Mutating an antibody against an Arm DNA-binding domain-containing protein

The target is the Arm DNA-binding domain-containing protein of Apibacter adventoris.

Target sequence (residues named without a chain label): MHSTFKILFYIKKNAIKSNGKAPIMARITLNGEISQFSVKCEIDPAEWNLKAGKANGRSANAIKLNGLLDILYWVLPVRVSHTPLLISI

Starting antibody Fv (heavy chain HC and light chain LC, each numbered sequentially): VH: EVKLVESGGDLVKPGGSLKLSCAASGFTFSDDAMSWVRQTPDKRLEWVATIFPRSGSPYYPDSVKGRFTISRDNAKNTLYLQIDSLKSEDTAIYFCARSARYDRSSYWGQGTSVTVSS VL: DIVMTQSPATLSVTPGDRVSLSCRASQTIRDYLHWYQQKSHESPRLLIKFASTLESGIPSRFSGSGSGSDFTLSINSVEPEDVGVYYCQNVYGTRLTFGGGTKLEIK

Structure prediction before any mutation:
Amino acid sequence: MHSTFKILFYIKKNAIKSNGKAPIMARITLNGEISQFSVKCEIDPAEWNLKAGKANGRSANAIKLNGLLDILYWVLPVRVSHTPLLISI
Amino acid sequence: EVKLVESGGDLVKPGGSLKLSCAASGFTFSDDAMSWVRQTPDKRLEWVATIFPRSGSPYYPDSVKGRFTISRDNAKNTLYLQIDSLKSEDTAIYFCARSARYDRSSYWGQGTSVTVSS
Amino acid sequence: DIVMTQSPATLSVTPGDRVSLSCRASQTIRDYLHWYQQKSHESPRLLIKFASTLESGIPSRFSGSGSGSDFTLSINSVEPEDVGVYYCQNVYGTRLTFGGGTKLEIK
């Protein structure tokens, strides 16, 4: 039986910081088990694409953030139930 | 059904340029990392480019960096490879491939043939 | 780049033999290794993903093992249709290098 695996990136609109930005979170589902953790990044909610789970636009900051999200999704290990992912920008 | 169809391979002279295309269907193209892999006449496989979907960031081996450019057009479901300053060692069959993950398979097209000859 | 070294270069076997093909990475890649089969005049076909996960539609005589830097593809009873070249691929990180291949022949 093969594992099921999903990552969803979202912003925490109920935790907007004093600078007006929201933290970005990852929700990982692996075989029905759910883990959530901070990506350790923040973004203006107006710049977040909810449907696509990424930053809008092509600014240097948007490209850098979206690059981090791609690394989390495509490159890093999927064993989140044993080791939470910690990413610094 | 996943389907990848490469085109644009040709017989070209050294120093020339060529643009390869890969038409994708049967999956949500804009969600996936896509790669080009070439097979040289000695049957060796060489990865030559990957593009990630969120950032559009490309990655290349040192052997082709500066000459190869991968790009994607998500509206057309098409992957591209621009090859500049063609050399005889670029002679190969070029495959378009979707990257595998735990929940999805790798798929390869049939390839398009590039021959670099004087 | 991570160098992938496959051995042997060629393996000649009799139908029914159990065979093992080796792939070694120049550094640890955990279990981030795929195995492909390429038959004459065809595109490569994914056999094994992430070192040991058999791809859907691949016969159960194929299996993969190993982690870190040392990996093995096994065929527990070779069939004539298994003739071809077998490649390993590193999929750890952003640089997705291949091994040189092992040619499997029936004799």

All structures and binding effects here are computed predictions rather than measurements.

Q: If valine in place of HC Arg101, phenylalanine in place of LC Tyr32 and serine in place of LC Leu54 were the only changes, would binding remain the same?

A: No, it is predicted to decrease sharply. HC Arg101 lies against the target's Phe5, Tyr73 and Trp74 and hydrogen-bonds to the Tyr73 backbone, which valine's side chain cannot do. That is a plausible cause, but this candidate cannot be placed reliably. The starting antibody remains the working design.

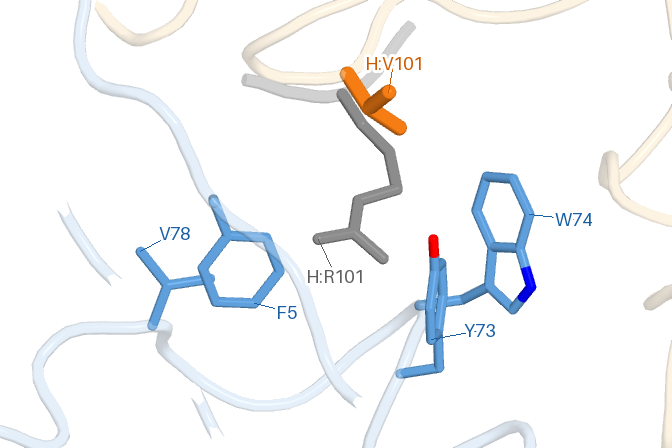
Valine (orange) in place of HC Arg101 (gray), overlaid on the earlier pose, with target Phe5, Tyr73 and Trp74 (blue). These views use one predicted model apiece and draw its polar contacts as dashes; a bond that most other predictions lack is treated as absent in the text.

Q: What does arginine in place of HC Phe52 do to affinity?

A: It greatly reduces predicted affinity, leaving no dependable pose. The original ring rests on Asp70 and Trp74, and a flexible, charged side chain apparently cannot substitute, even beside an acid.

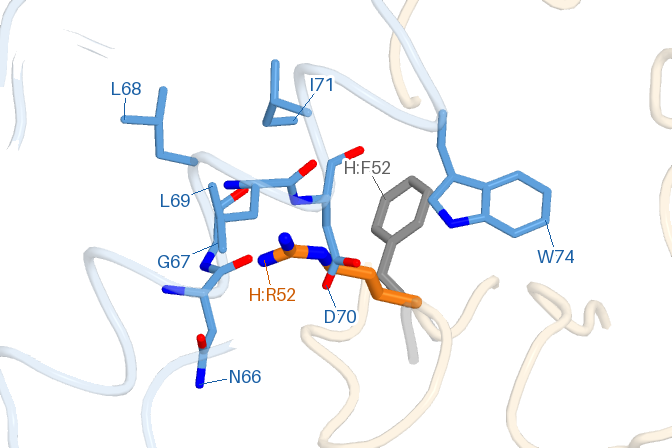
Arginine in place of HC Phe52, overlaid on the earlier pose near Asp70 and Trp74.

Q: Up, down or flat: binding with leucine in place of HC Arg104 and phenylalanine in place of both LC Tyr32 and LC Leu54?

A: Far down, in the prediction, with an uncertain pose. The original residues touch the target lightly at most, so their contacts do not explain the drop.

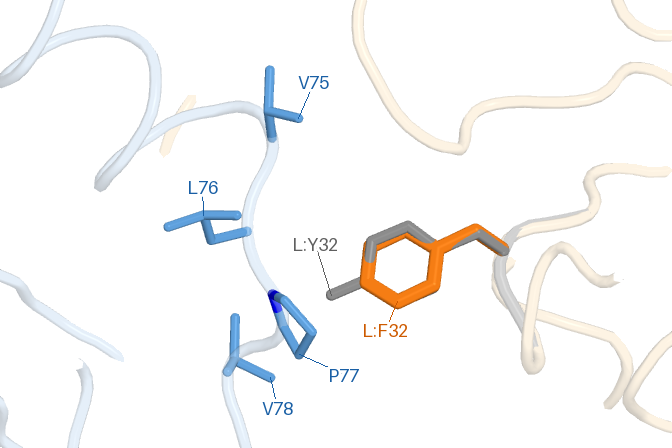
Phenylalanine in place of LC Tyr32, overlaid on the earlier pose near Val75, Leu76 and Pro77.

Q: Is it a gain or a loss to have glutamine in place of HC Arg54, phenylalanine in place of HC Arg101 and tyrosine in place of LC Thr94?

A: A large predicted loss, with no trustworthy pose. HC Arg54 forms a salt bridge with Asp70 amid Phe9, Lys54, Asn66, Leu69 and Tyr73. Neutral glutamine cannot keep that bridge, nor phenylalanine the side-chain bond to Tyr73; either could matter.

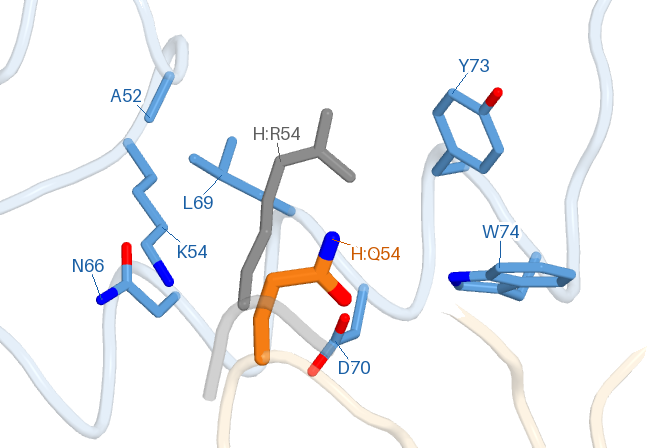
Glutamine in place of HC Arg54, with Asn66, Asp70 and Tyr73.

Q: With only tyrosine in place of HC Ala33, would binding remain the same?

A: No, modelled binding falls steeply, and the pose is unresolved. Alanine sits directly against Trp74, probably leaving no room for a ring.

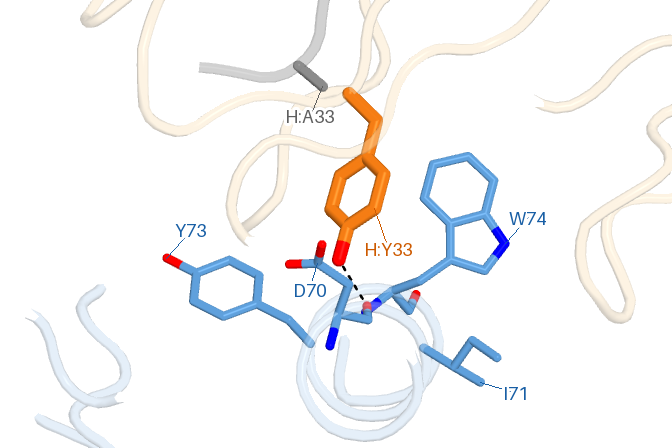
Tyrosine in place of HC Ala33, with Asp70 and Trp74.

Q: How does serine in place of HC Gly56 affect affinity?

A: It reduces computed affinity. Both residues merely graze Asp70, but the antibody shifts, parting HC Phe52 from Asp70 and HC Arg54 from Lys54 and Leu69, despite new contacts elsewhere. This loop may need glycine's flexibility.

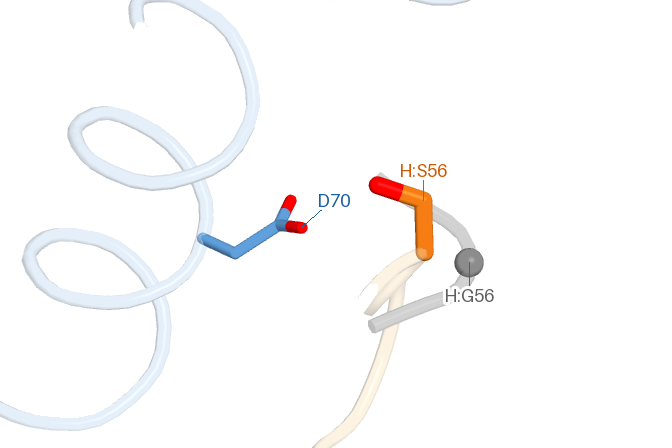
Serine in place of HC Gly56, beside Asp70.

Q: Up, down or flat: binding with arginine in place of HC Tyr59?

A: Up, as modelled. Neither residue holds a steady target contact, so the effect seems indirect: HC Asp103 gains a hydrogen bond to Tyr73, HC Arg104 meets that same residue and LC Thr94 reaches Val75, while HC Arg101 leaves Phe5. This becomes the working design.

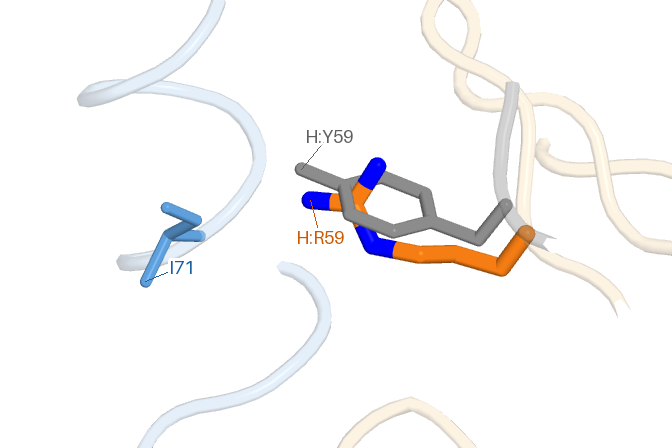
Arginine in place of HC Tyr59, with Ile71.

Q: Would you call tyrosine in place of HC Phe52 a gain or a loss?

A: A heavy predicted loss. Phenylalanine contacts Asp70, Trp74 and Val75, whereas tyrosine meets Ile71 and Trp74 in a shifted pose that draws HC Arg54 off Phe9, Lys54 and Asn66. The added hydroxyl seems not to fit.

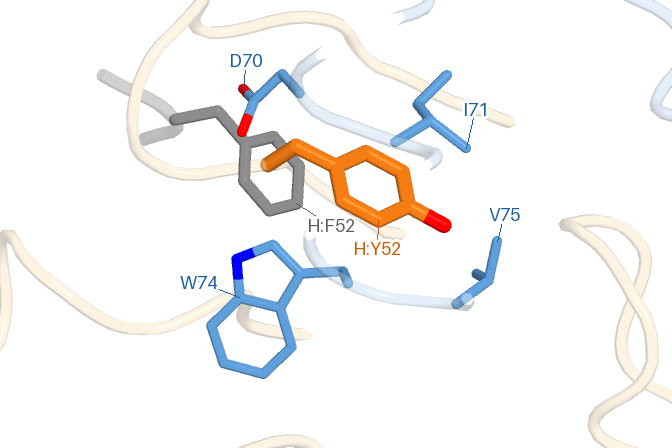
Tyrosine in place of HC Phe52, with Asp70, Ile71, Trp74 and Val75.

Q: Would binding stay the same with glutamate in place of HC Asp31, tyrosine in place of HC Arg101 and proline in place of LC Ser56?

A: No, it is expected to increase. HC Tyr101 keeps the packing against Tyr73 and Trp74 and the bond to Tyr73's backbone, trading a bond to Leu76 for contact with Phe5. A ring plausibly suits this aromatic patch. The other positions make little or no contact, but no mutation is isolated. All three carry forward.

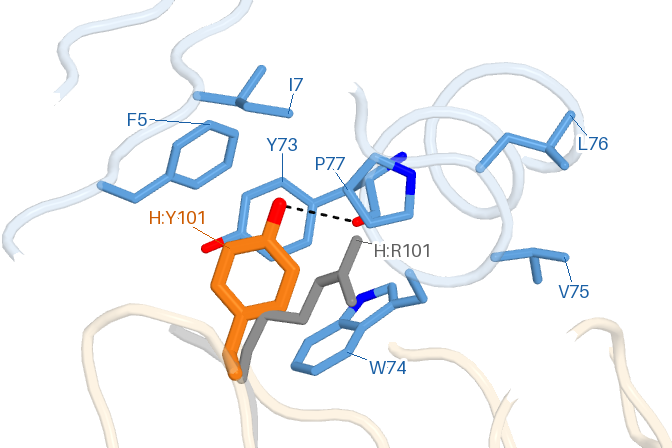
Tyrosine in place of HC Arg101, with Phe5, Tyr73 and Trp74.

Q: What do serine in place of HC Asp32, phenylalanine in place of HC Tyr102 and tryptophan in place of LC Thr53 do to affinity?

A: They leave predicted affinity about the same. HC Ser32 still skims Trp74, and HC Phe102 retains Phe5 and Pro77, suggesting the hydroxyl is dispensable here. LC Trp53 reaches Ser3 without evident benefit. The working design stands.

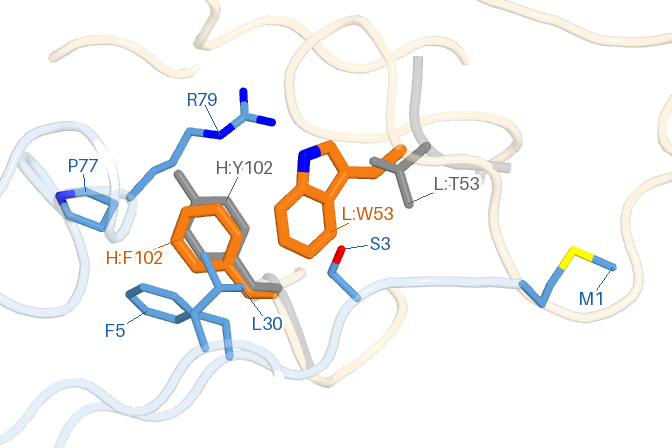
Phenylalanine in place of HC Tyr102 and tryptophan in place of LC Thr53, with Ser3, Phe5 and Pro77.

Q: Up, down or flat: tyrosine in place of HC Ala33, glutamate in place of HC Arg54 and valine in place of HC Asp103?

A: Predicted binding goes far down, with no reliable pose. Glutamate would likely repel Asp70, which arginine attracts, although HC Tyr33 is already damaging alone. HC Asp103 has only glancing contacts to lose.

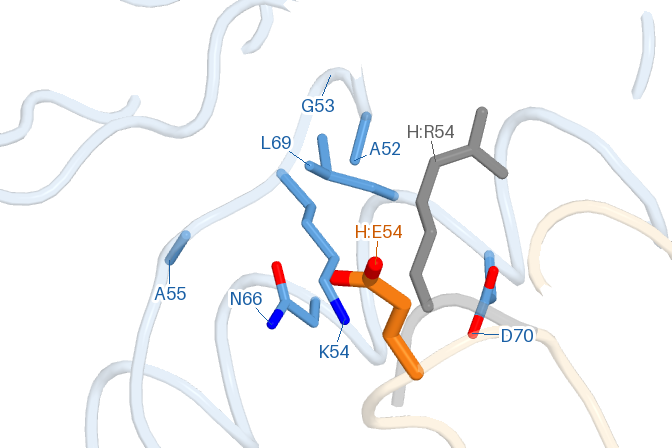
Glutamate in place of HC Arg54, overlaid on the earlier pose near Lys54 and Asp70.

Q: Is the candidate with histidine in place of HC Asp32, threonine in place of HC Arg54 and phenylalanine in place of HC Tyr101 a gain or a loss?

A: A large computed loss. Threonine still hydrogen-bonds to Asp70 but gives up the salt bridge and the reach to Phe9, Leu69 and Tyr73. HC Phe101 keeps its packing without the bond to Tyr73, and HC His32 only brushes Trp74. Both missing polar interactions may contribute.

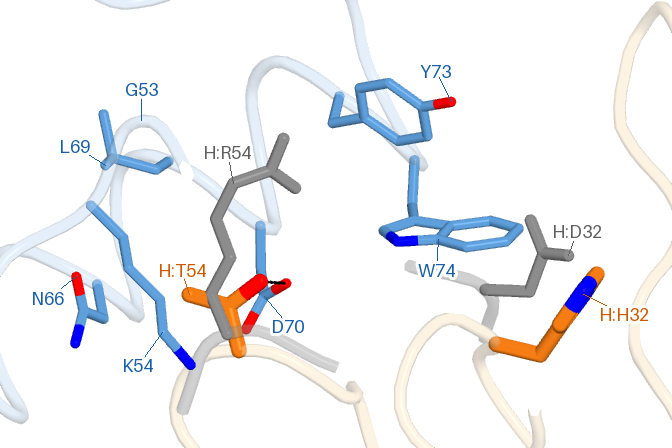
Threonine in place of HC Arg54 and histidine in place of HC Asp32, with Asp70 and Trp74.

Q: Given asparagine in place of HC Ser99, arginine in place of HC Tyr101 and tyrosine in place of LC Arg30, would binding remain the same?

A: No, it is predicted to increase. The restored arginine leaves Phe5 but hydrogen-bonds to the backbones of Tyr73, Trp74 and Leu76, while HC Asn99 stays against Trp74. LC Tyr30 covers nonpolar Pro77 and Val80, where its predecessor has no lasting contact. The three may cooperate, and all enter the working design.

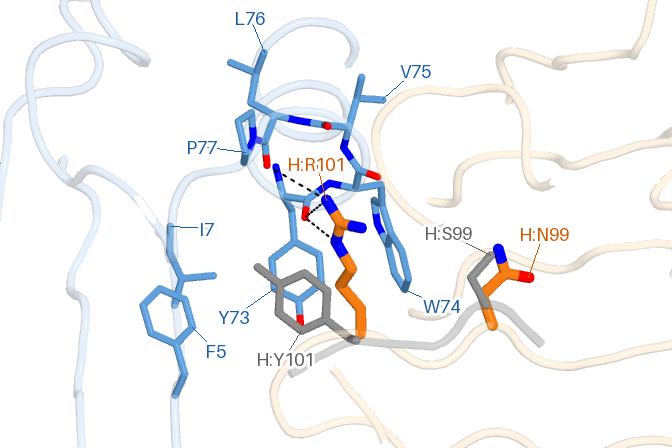
Arginine in place of HC Tyr101 and asparagine in place of HC Ser99, with Tyr73, Trp74 and Leu76.

Q: What happens to affinity with glutamine in place of both HC Glu31 and HC Arg54, and isoleucine in place of LC Tyr32?

A: Modelled affinity drops sharply. The pose moves, and HC Gln54 holds only Asp70, without a salt bridge. LC Ile32 keeps Pro77 but loses tyrosine's packing against Arg79 and Val80 and its bonds to the Val78 and Arg79 backbones. HC Gln31 remains peripheral.

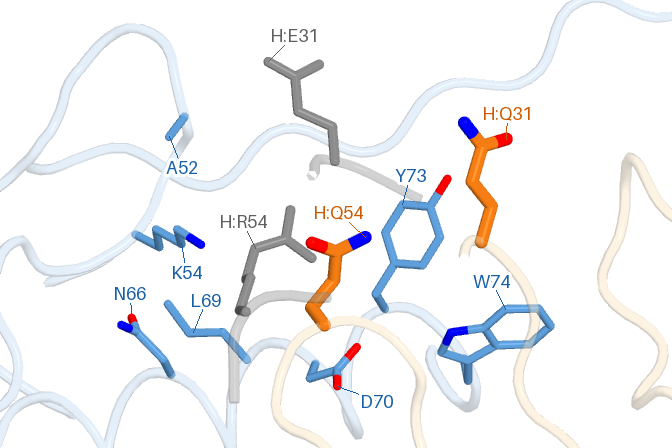
Glutamine in place of HC Arg54 and HC Glu31, with Asp70 and Trp74.

Q: Up, down or flat: lysine in place of HC Pro53, threonine in place of HC Ser55 and isoleucine in place of HC Asn99?

A: Far down, by prediction. In a shifted pose, lysine meets Asp70 instead of Trp74, threonine loses serine's hydrogen bonds to Asp70, and isoleucine scarcely reaches Trp74. Together they appear to spoil a close fit.

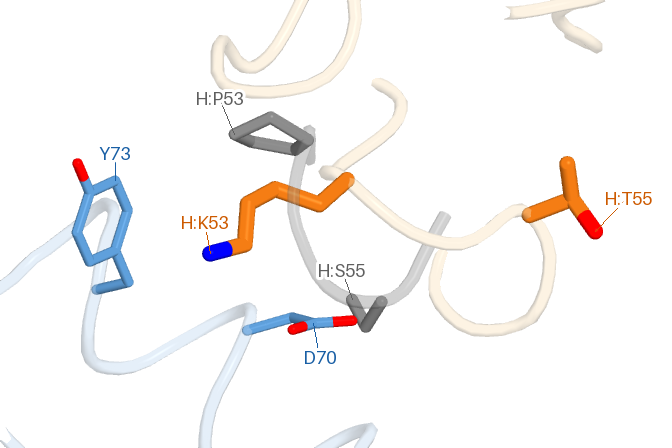
Lysine in place of HC Pro53 and threonine in place of HC Ser55, near Asp70 and Tyr73, with the earlier antibody overlaid on the new pose.

Q: In the present working design, is tyrosine in place of HC Phe52 a gain or a loss?

A: Again a large predicted loss. The ring exchanges Asp70 and Val75 for Ile71, and HC Arg54 loses Phe9, Gly53 and Lys54 as the antibody moves. The repeat suggests a local intolerance of the hydroxyl.

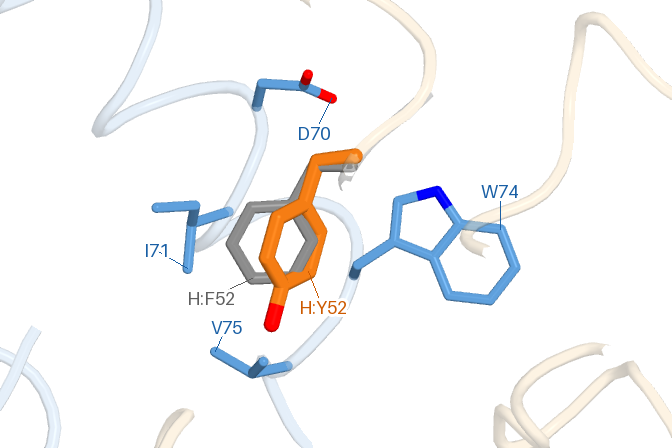
Tyrosine in place of HC Phe52, near Ile71 and Trp74, with the earlier antibody overlaid on the new pose.

Q: Would binding remain the same with methionine in place of HC Glu31, tryptophan in place of LC Asp31 and leucine in place of LC Pro56?

A: No, it is expected to decrease greatly. Tryptophan removes the salt bridge to Arg79 and finds no stable contact, while HC Tyr102 loses Ile7, Tyr73 and its bond to Leu76. The bridge is the likeliest cause, since the other mutated positions hardly touch the target.

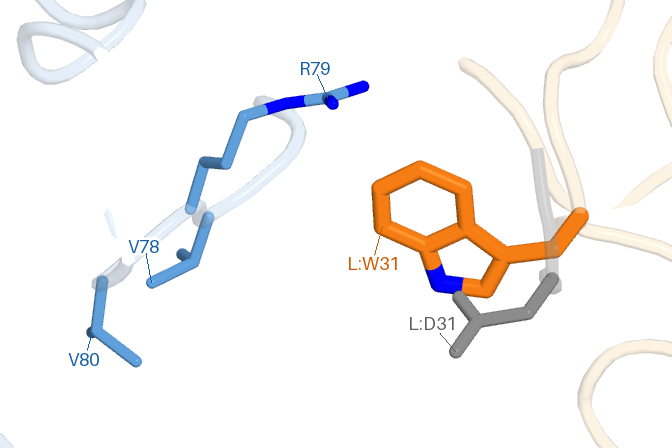
Tryptophan in place of LC Asp31, with Arg79.

Q: What do glycine in place of HC Ser55, proline in place of LC Leu54 and alanine in place of LC Gly93 do to affinity?

A: They strongly reduce predicted affinity. Glycine keeps the backbone bond to Asp70 but loses the hydroxyl's bond and the Asn66 contact. Proline loses a backbone bond to His2, and alanine only grazes Val75. HC Arg101 also releases the Trp74 and Leu76 backbones, so the damage may be shared.

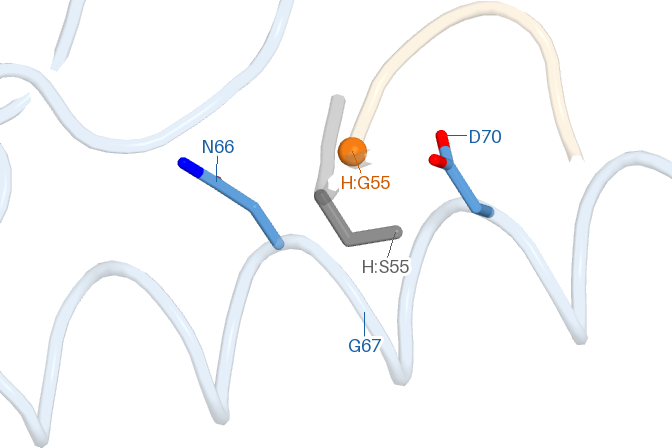
Glycine in place of HC Ser55, with Asn66 and Asp70.

The best design, predicted with a confident interface to bind far better than the start, carries HC Glu31, HC Arg59, HC Asn99, LC Tyr30 and LC Pro56: VH: EVKLVESGGDLVKPGGSLKLSCAASGFTFSEDAMSWVRQTPDKRLEWVATIFPRSGSPRYPDSVKGRFTISRDNAKNTLYLQIDSLKSEDTAIYFCARNARYDRSSYWGQGTSVTVSS VL: DIVMTQSPATLSVTPGDRVSLSCRASQTIYDYLHWYQQKSHESPRLLIKFASTLEPGIPSRFSGSGSGSDFTLSINSVEPEDVGVYYCQNVYGTRLTFGGGTKLEIK

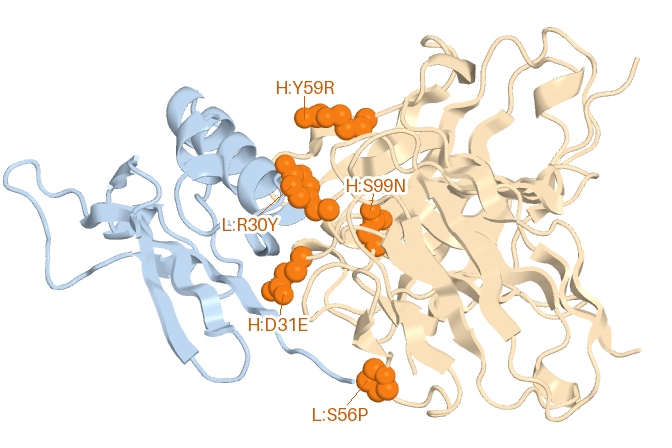
The final complex, with the target pale blue, the antibody pale orange and side chains that differ from the start as orange spheres.

The predictions favor a binder centered on the target's Asp70 and Trp74. Around Asp70, they prefer a long, positive arginine at HC 54, serine's small hydroxyl at HC 55 and glycine at HC 56. Against Trp74, they prefer phenylalanine at HC 52 and little bulk at HC 33. HC 101 fares best with arginine or tyrosine, which both pack and donate hydrogen bonds to the target's backbone.

Along Pro77 to Val80, the favored arrangement has tyrosines at LC 30 and LC 32, an aromatic ring at HC 102 and aspartate at LC 31 to pair with Arg79. Arginine at HC 59 seems to help indirectly. The predictions discourage removing either salt bridge, crowding Trp74 or stripping hydrogen-bonding groups from the core, though preferences drawn from combined mutations are less certain than those tested alone.